Side-chain replacements in an antibody against a carboxymuconolactone decarboxylase-like protein

The surface this antibody covers is mostly helical, with methionines and phenylalanines bordered by lysines, arginines and glutamines. It belongs to a carboxymuconolactone decarboxylase-like domain-containing protein from Pseudomonadota. Every complex described here is modeled, and every binding outcome is predicted from those models rather than measured.

The target sequence is: MSNAYAIKDLPFLTIETTAGKARSLLESAKRQMGFVPKMYGAMANEPALCEAYASGYAAFRQECRFTPLEQEVIFLAVSHWNGCNYCMAAHSFVADKMSKVPPDVTEAIRDGRPIPDGKLQALAEFTRVMLEKRGRPDETDARAFFAAGYDEKNILGIILAISVKTISNYTNHVFHTPVDEVFQDRVWPSAA

The starting antibody Fv is: VH: QVQLVQSGAEVKKPGSSVKVSCKASGYDRTIPAVHWVRQAPGQGLEWMGIIFRWFYIDYYNQRFKGRVTITADESTSTAYMELSSLRSEDTAVYYCARQLNFFSPPGYWGQGTLVTVSS VL: DIVMTQTPLSLSVTPGQPASISCRSSQSFVDKDGYSYLHWYLQKPGQSPQLLIYKVSKRASGVPDRFSGSGSGTDFTLKISRVEAEDVGVYYCMQYDDLLLTFGQGTKLEIK

In silico complex, binder last:
């Protein structure tokens, strides 16, 4: 495995160091979040990538018929599968502070253990299967998901979530994005 | 300095709805979270609910039993609170309040909007 | 549900004397980060509430140092070292924990 950065010269952009569309995207991120996450500074080097992420993220949260709790379970499952330290920290923070995910659920996902809630376990497991099988679940893979009360449209929502988190997970990998100060208490893996 | 400017006073009949607006202005119009709080005449402060824009999360005080809806329009920096099925006990001053940041409580408050519900 | 109980509900103070207001929550709300979300507001007559103290003991911008907050667990106190005429109004403690707000019933401060 290479230990060198694939991206060496692109900086983490800020509102003060950008202009045009990149600046507009960072200003929008600040309006919605109250600060500009380091990840957005990385994405804004390619405005198309940043815009696709922001639009898909908003659409997933607003339109795909998952509760805020379920949204974090999906995002944590994807980020855990992809091994993204930044997104594991960020979404652990959101799960704990905003979406009110039970701590034993968040901890189970972070540790790769079964989730102690049958419906949330079915959700996370199907999300993992979609990633592992590259979008080719069979009838058996989907049975538990449907039995837990999810429907076929929910599968399409998970595809959107995977797409959105692939953008952020991969960006953070190639930039080695540092975890923002606000997320520091949830760094992942936990101290070992 | 951020200023929150609310829509003007309203007089409503029982059973109708009211929609109060709250526009952020000034140099920093970011609104990571907006709360709505009301105060009946001679009474204390009563929290009604919150919209949290980054996560598209809204929470409501259960005492309103689904009568309150809070929305926001990023393009105009405006939040809205709609209260339906109005009763005389809903007569109050309605405040919007913005958090300073994720870790701070509401620090910027609107001027208040008097809603009077009478037959 | 968290209930915030303030004592006293009314306080009459001679200018220059100290005042103390207590706030008790029905539950401890120190989160797993060790963070207490207890805050204090003043509503002056005819005005919107204004933040005085946040996170138990931190003064908001522009708040005089005669105001101080303390406490832990379920018991919290706001102190005014020397009351001035401009301090009249209703004082509220408020708990803010993960998007939910609960106010105390208020303490009215008057000048004797």
């Amino acid at each position: 495995m290479s230990n060198a950065y694939a991206i060496k010269d692109l900086p983490f952009l800020t509102i003060e160091t950008t202009a045009g569309k990149a600046r507009s995207l960072l200003e929008s991120a600040k309006r919605q979040m109250g600060f500009v996450p380091k990840m957005y500074g990385a994405m804004a080097n390619e405005p198309a990538l940043c815009e696709a992420y922001a639009s898909g993220y908003a659409a997933f949260r607003q339109e795909c018929r998952f509760t805020p709790l379920e949204q974090e379970v999906i995002f944590l499952a994807v980020s855990h599968w992809n091994g993204c330290n930044y997104c594991m920290a960020a979404h652990s923070f959101v799960a704990d502070k905003m979406s009110k995910v039970p701590p034993d659920v968040t901890e189970a996902i972070r540790d790769g253990r079964p989730i102690p809630d049958g419906k949330l376990q079915a959700l996370a497991e199907f999300t993992r299967v979609m990633l592992e099988k590259r979008g080719r679940p069979d009838e058996t893979d989907a049975r538990a998901f449907f039995a837990a009360g999810y429907d076929e449209k929910n599968i399409l929502g998970i595809i959107l979530a995977i797409s959105v988190k692939t953008i952020s997970n991969y960006t953070n990998h190639v930039f080695h994005t540092p975890v923002d100060e606000v997320f520091q208490d949830r760094v992942w893996p936990s101290a070992a | 300095q951020v200023q929150l400017v609310q829509s003007g006073a309203e007089v409503k009949k029982p059973g109708s709805s009211v929609k109060v607006s709250c526009k952020a202005s000034g140099y920093d119009r970011t609104i990571p979270a907006v709360h709505w709080v009301r105060q009946a005449p001679g009474q204390g402060l009563e929290w009604m609910g919150i919209i949290f824009r980054w996560f598209y999360i809204d929470y409501y005080n259960q005492r309103f039993k689904g009568r309150v809806t809070i929305t926001a329009d990023e393009s105009t920096s405006t939040a809205y609170m709609e209260l339906s099925s109005l009763r005389s006990e809903d007569t109050a001053v309605y405040y919007c309040a913005r958090q300073l940041n994720f870790f701070s409580p509401p620090g910027y408050w609107g001027q208040g909007t008097l809603v009077t519900v009478s037959s | 549900d968290i209930v915030m109980t303030q004592t006293p509900l009314s306080l009459s103070v001679t200018p220059g004397q100290p005042a103390s207001i207590s706030c008790r929550s029905s539950q401890s709300f120190v989160d797993k980060d060790g963070y207490s979300y207890l805050h204090w507001y003043l509503q002056k007559p005819g005005q919107s509430p204004q933040l005085l103290i946040y996170k138990v003991s931190k003064r908001a911008s522009g708040v005089p140092d005669r105001f101080s907050g303390s406490g832990s667990g379920t018991d919290f106190t706001l102190k005014i070292s020397r009351v001035e005429a401009e301090d009249v109004g209703v004082y509220y403690c408020m708990q803010y924990d993960d998007l939910l707000l609960t106010f105390g019933q208020g303490t009215k401060l008057e000048i004797k």

Heavy-chain residues carry the prefix H:, light-chain residues L:, and target residues none. Numbering runs sequentially along each chain, without an antibody scheme. Each variant is made from and compared with the working design, the best one so far.

What does H:F102Y do in CDR-H3? Computed binding goes up, and this variant becomes the working design. The phenylalanine lies against Met33 and Met98, while the tyrosine lies against Phe93 and Met98, and neighboring H:Phe103 picks up Met33 and Phe35. The new hydroxyl shows no hydrogen bond to the target, so the gain may come from the rings settling better into this hydrophobic patch.

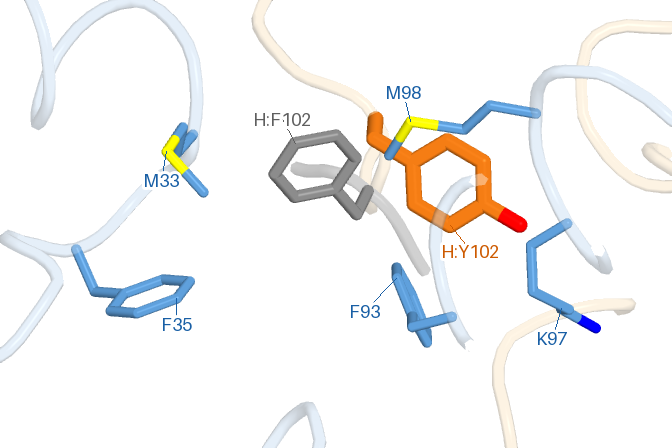
H:F102Y near Met33, Phe93 and Met98, with the old side chain gray, the new one orange and target residues blue. The close-ups each come from a single predicted structure, whose polar contacts are dashed; the text counts only contacts that most of the models share.

How does H:T30E/H:A33V in CDR-H1 fare? It is predicted to stabilize the complex greatly, and both replacements are kept. H:Thr30 only grazes Arg31, whereas the longer, negatively charged glutamate forms a salt bridge with it and a hydrogen bond to Ser28. H:Val33 just reaches Gln32, where alanine has no lasting contact. Charge pairing is a plausible explanation, but neither replacement is tested alone.

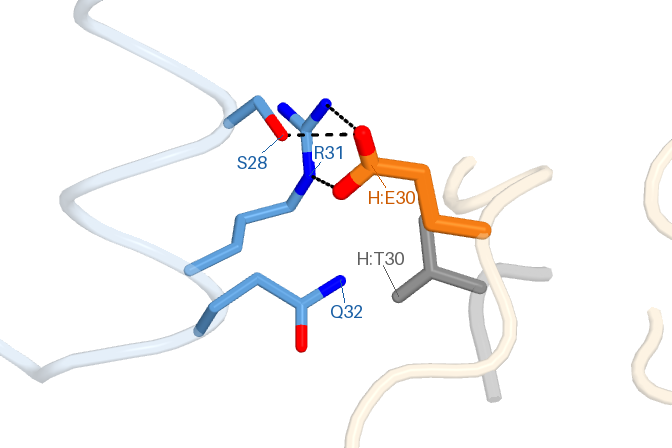
H:T30E with Ser28, Arg31 and Gln32.

What follows from L:D33F/L:L100D, in CDR-L1 and CDR-L3? Computed binding falls sharply, and the pair is dropped. In the working design, L:Asp33 forms a salt bridge with Arg186, despite lying near Asp185, and L:Leu100 rests against Lys100. The variant cannot be placed reliably on the target, so its contacts and each replacement's share of the loss are unknown.

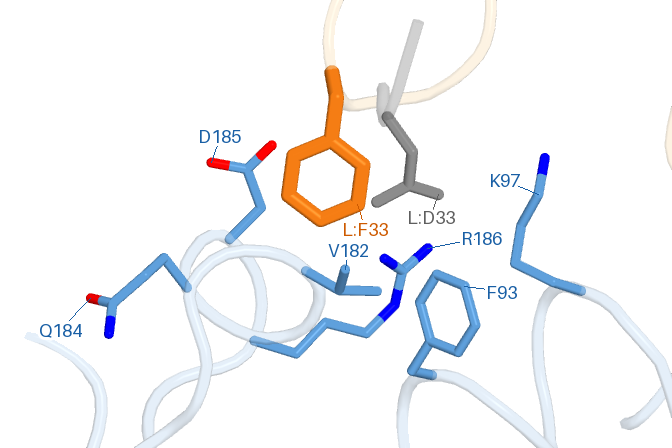
L:D33F near Lys97, Asp185 and Arg186, with the variant laid onto the earlier design's pose.

What happens with H:Y102V in CDR-H3? It is predicted to be strongly deleterious, so tyrosine stays. That residue touches Met33, Phe93 and Met98 and shares a backbone hydrogen bond with Gln32. No dependable binding orientation emerges with valine, whose short, branched side chain probably cannot span the same patch.

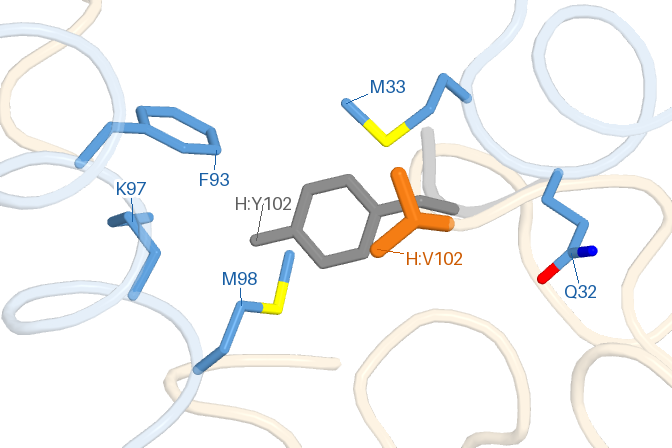
H:Y102V with Gln32, Met33, Phe93 and Met98.

How does L:D33F behave alone? It is far inferior by the score and is rejected. The salt bridge to Arg186 disappears, and the phenylalanine merely brushes Val182. Relief from repulsion by Asp185 apparently does not repay the loss of a charge pair and the placement of a nonpolar ring on a charged edge.

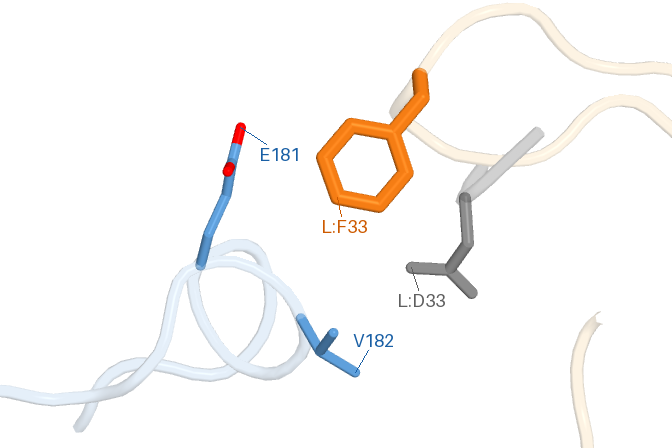
L:D33F near Glu181 and Val182, with the old binder laid onto the new pose.

What is the effect of H:W54G in CDR-H2? It is predicted to be beneficial and joins the working design. Tryptophan contacts Ser28, Ala29, Gln32, Met33 and Tyr40, while glycine makes a backbone-to-backbone hydrogen bond with Gln32. H:Pro32 now meets Gly34 and H:Phe52 meets Met33, although H:Glu30 loses its polar bonds to Ser28 and Arg31. Glycine may let the loop sit closely enough to outweigh the lost contacts.

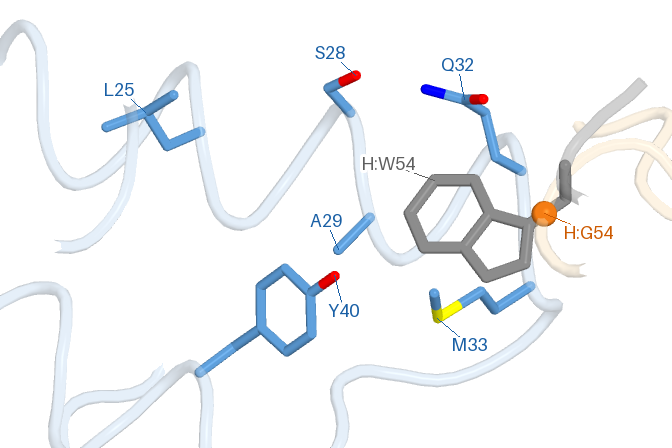
H:W54G with Ser28, Ala29, Gln32, Met33 and Tyr40.

Which way does L:Y37L in CDR-L1 move the prediction? Computed binding goes down, and tyrosine is retained. Neither residue holds a consistent target contact in this comparison, so the contacts do not explain the loss. The ring might support neighboring antibody loops.

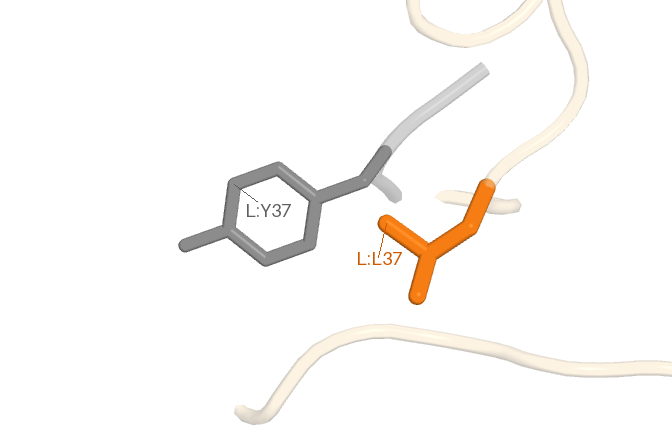
L:Y37L, with no target residue close enough to draw.

What does H:R53Y/H:G54Q do in CDR-H2? It is predicted to destabilize the complex severely and is discarded. H:Arg53 lies against Gln32, whereas the tyrosine only skims Gln62. H:Gln54 touches Gln32 without glycine's backbone hydrogen bond. The antibody shifts, parting H:Pro32 from Gly34 and H:Phe52 from Met33. New salt bridges to Arg31 apparently cannot compensate, and either replacement could be responsible.

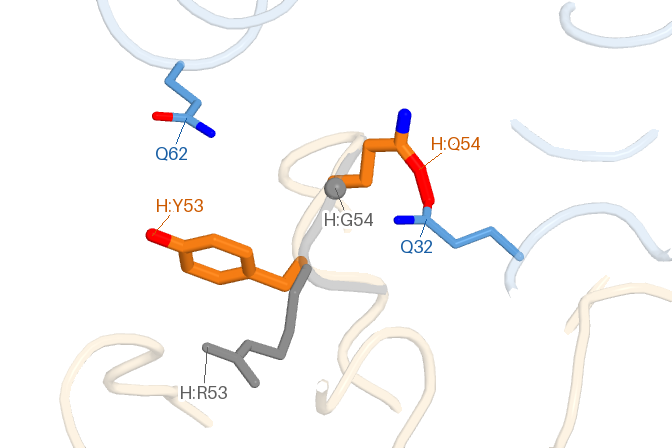
H:R53Y/H:G54Q near Gln32 and Gln62, with the old binder laid onto the new pose.

And H:D58A, farther along CDR-H2? It is predicted to be neutral and is not adopted. Neither side chain engages the target steadily. Elsewhere, H:Tyr102 gains a hydrogen bond to the backbone of Met33 while H:Tyr59 loses its own to Met98, and such exchanges may roughly cancel.

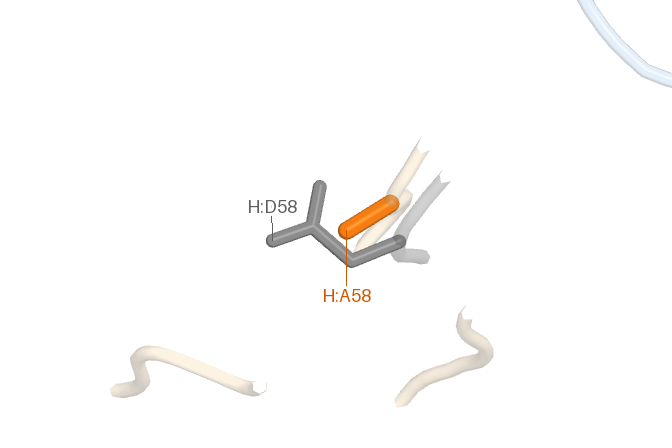
H:D58A, with no target residue within drawing range.

What comes of H:G54Q by itself? Computed binding drops steeply, so glycine stays. Glutamine again touches Gln32 without the backbone hydrogen bond, and again H:Pro32 leaves Gly34 and H:Phe52 leaves Met33. Bulk alone is an unlikely explanation, since the gap between glycine and the larger tryptophan is smaller. Perhaps glycine allows the closest backbone fit, and tryptophan partly compensates with broad packing that glutamine cannot supply.

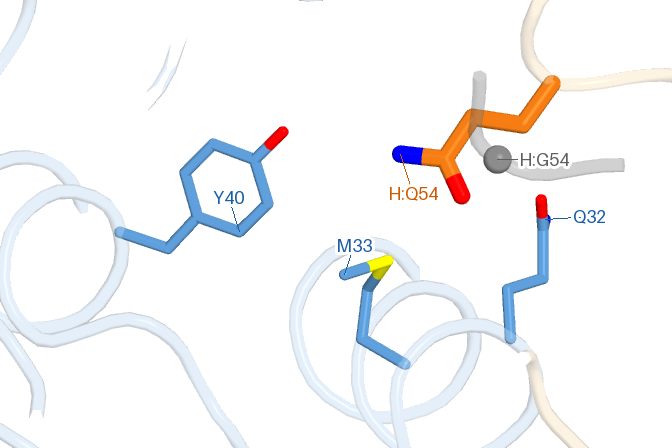
H:G54Q with Gln32, Met33 and Tyr40.

How does H:Y56P/H:F103H, in CDR-H2 and CDR-H3, compare? It is far inferior by the score and is set aside. In the working design, H:Tyr56 lies along Tyr57, Ala58, Arg61 and Gln62, and H:Phe103 meets Phe93 and Val182. The variant's placement is too uncertain to assign contacts. Proline removes an aromatic face and restricts the backbone, while histidine brings polarity to a nonpolar site, so either could contribute.

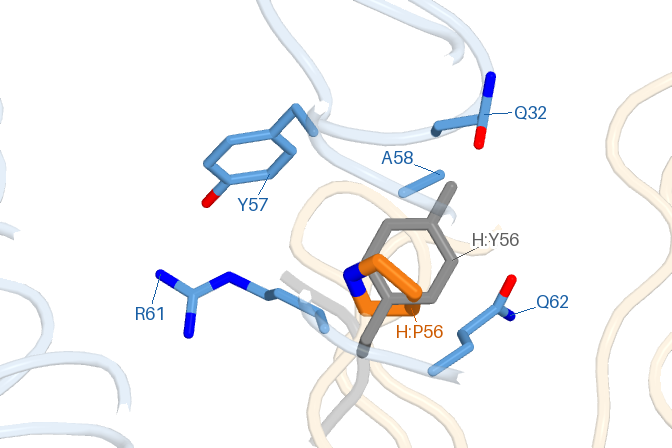
H:Y56P with Tyr57, Ala58, Arg61 and Gln62.

What about H:R29S/H:Y102I, in CDR-H1 and CDR-H3? The pair is predicted to be deleterious and is not kept. Neither H:Arg29 nor the serine has a persistent target contact. Isoleucine retains Phe93 and Met98 but loses tyrosine's contact with Lys97, and H:Tyr59 loses its hydrogen bond to Met98. This suggests a cost for removing the ring, though an indirect effect of serine remains possible.

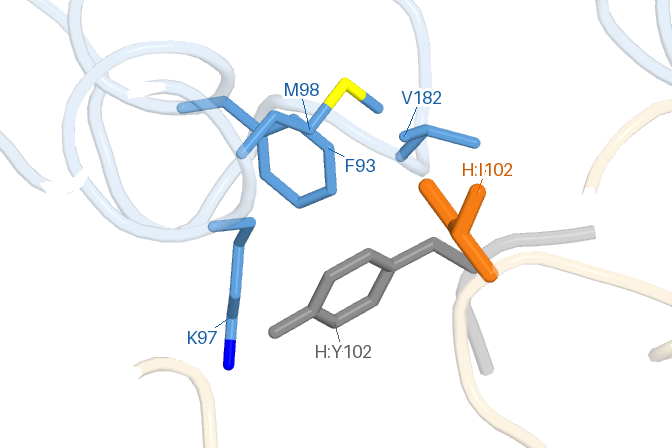
H:Y102I with Phe93, Lys97, Met98 and Val182.

Where does H:P32T/H:F55L, in CDR-H1 and CDR-H2, lead? Computed binding goes far down, leaving the working design as it is. Proline rests on Met33 and Gly34, whereas threonine scarcely reaches Arg31 and Gln32. Leucine keeps phenylalanine's contacts with Val94 and Met98 but exchanges Met33 for Arg61. H:Phe52 also loses Met33, so uncovering this methionine may explain the pair's combined cost.

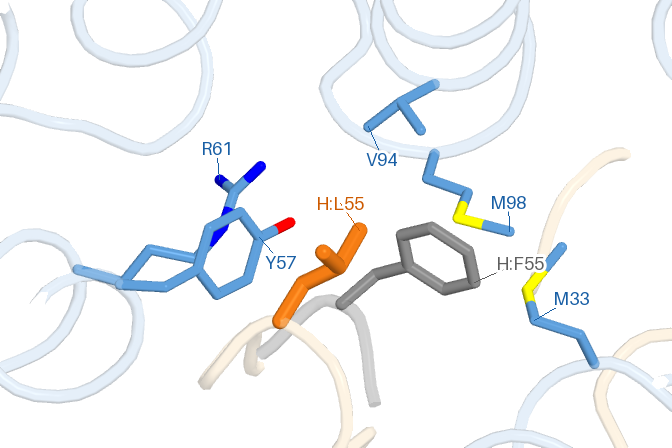
H:F55L with Met33, Arg61, Val94 and Met98.

What results from H:F52Y/L:K32S, in CDR-H2 and CDR-L1? Computed binding is essentially unchanged, and neither is carried forward. Tyrosine preserves the packing against Met33 and Met98 and adds a hydrogen bond to the Met33 backbone. Serine removes a positive charge near Arg186 and hydrogen-bonds to Lys97. The new bonds may only repay the cost of taking polar groups out of water.

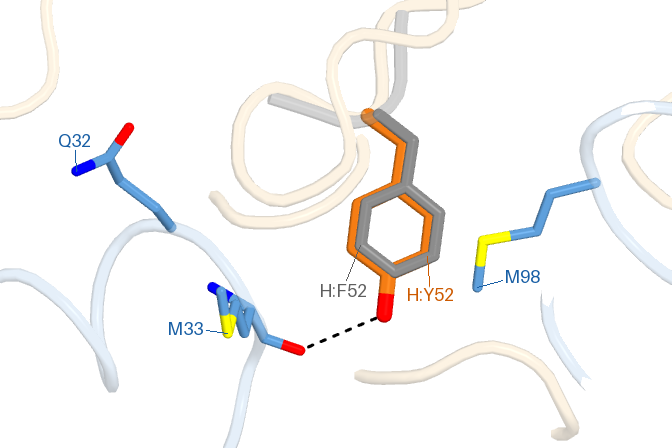
H:F52Y with Gln32, Met33 and Met98.

How does the combination H:Y102I/L:K32S perform? It is predicted to destabilize the complex and is dropped. Isoleucine again keeps Phe93 and Met98 while losing Lys97. Serine removes the like-charge approach to Arg186 but makes only glancing contact with Lys97 and Asp185. Both isoleucine variants lose ground, which points toward their shared replacement without isolating it.

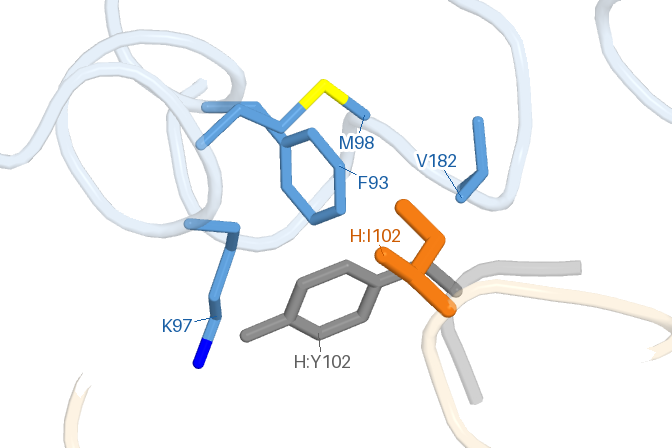
H:Y102I beside Phe93, Lys97, Met98 and Val182.

What does H:Y59H do in CDR-H2? It is about level by the score, and tyrosine remains. Histidine reproduces both the hydrogen bond to the Met98 backbone and the packing against Lys100, suggesting that either polar ring can fill this role.

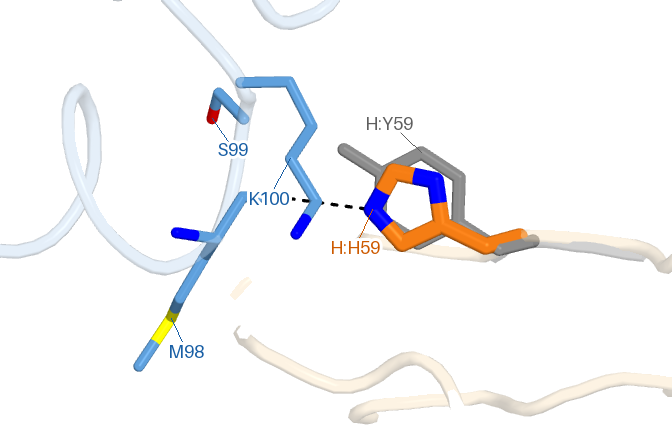
H:Y59H with Met98, Ser99 and Lys100.

The best design overall carries H:T30E/H:A33V/H:W54G/H:F102Y with an unchanged light chain. Its computed binding is far above that of the starting antibody, and its interface is modeled with confidence.

Its sequence is: VH: QVQLVQSGAEVKKPGSSVKVSCKASGYDREIPVVHWVRQAPGQGLEWMGIIFRGFYIDYYNQRFKGRVTITADESTSTAYMELSSLRSEDTAVYYCARQLNYFSPPGYWGQGTLVTVSS VL: DIVMTQTPLSLSVTPGQPASISCRSSQSFVDKDGYSYLHWYLQKPGQSPQLLIYKVSKRASGVPDRFSGSGSGTDFTLKISRVEAEDVGVYYCMQYDDLLLTFGQGTKLEIK

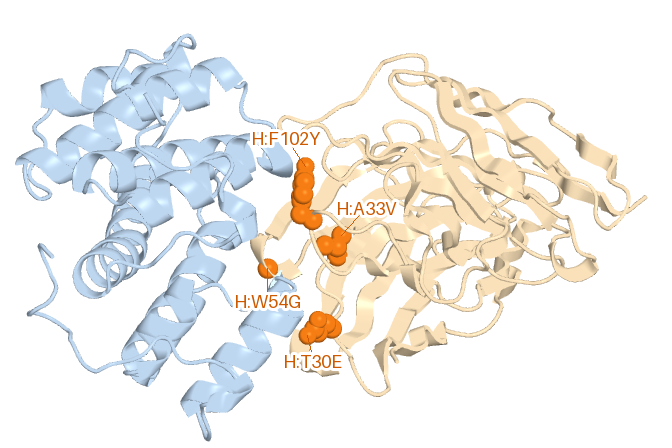
The whole final complex, with the target pale blue, the binder pale orange and side chains that differ from the start as orange spheres.

The predictions favor aromatic coverage of Met33, Phe93, Val94 and Met98, supplied by H:Phe52, H:Phe55, H:Tyr102 and H:Phe103, with H:Pro32 alongside and H:Tyr56 on the helix bearing Arg61. The clearest preferences are tyrosine at H:102 and glycine at H:54, whose backbone bonds to Gln32. Support for the other positions just named comes from contacts and paired replacements. At H:59, either tyrosine or histidine serves.

Around this center, the predictions favor acidic side chains near basic ones: H:Glu30, introduced with H:Val33, near Lys30 and Arg31, and aspartate over phenylalanine at L:33, although its salt bridge to Arg186 is absent from the final model. They argue against branched aliphatic residues at H:102, glutamine at H:54, leucine at L:37, and the paired removal of the rings at H:32 and H:55 or of the aromatic residues H:Tyr56 and H:Phe103.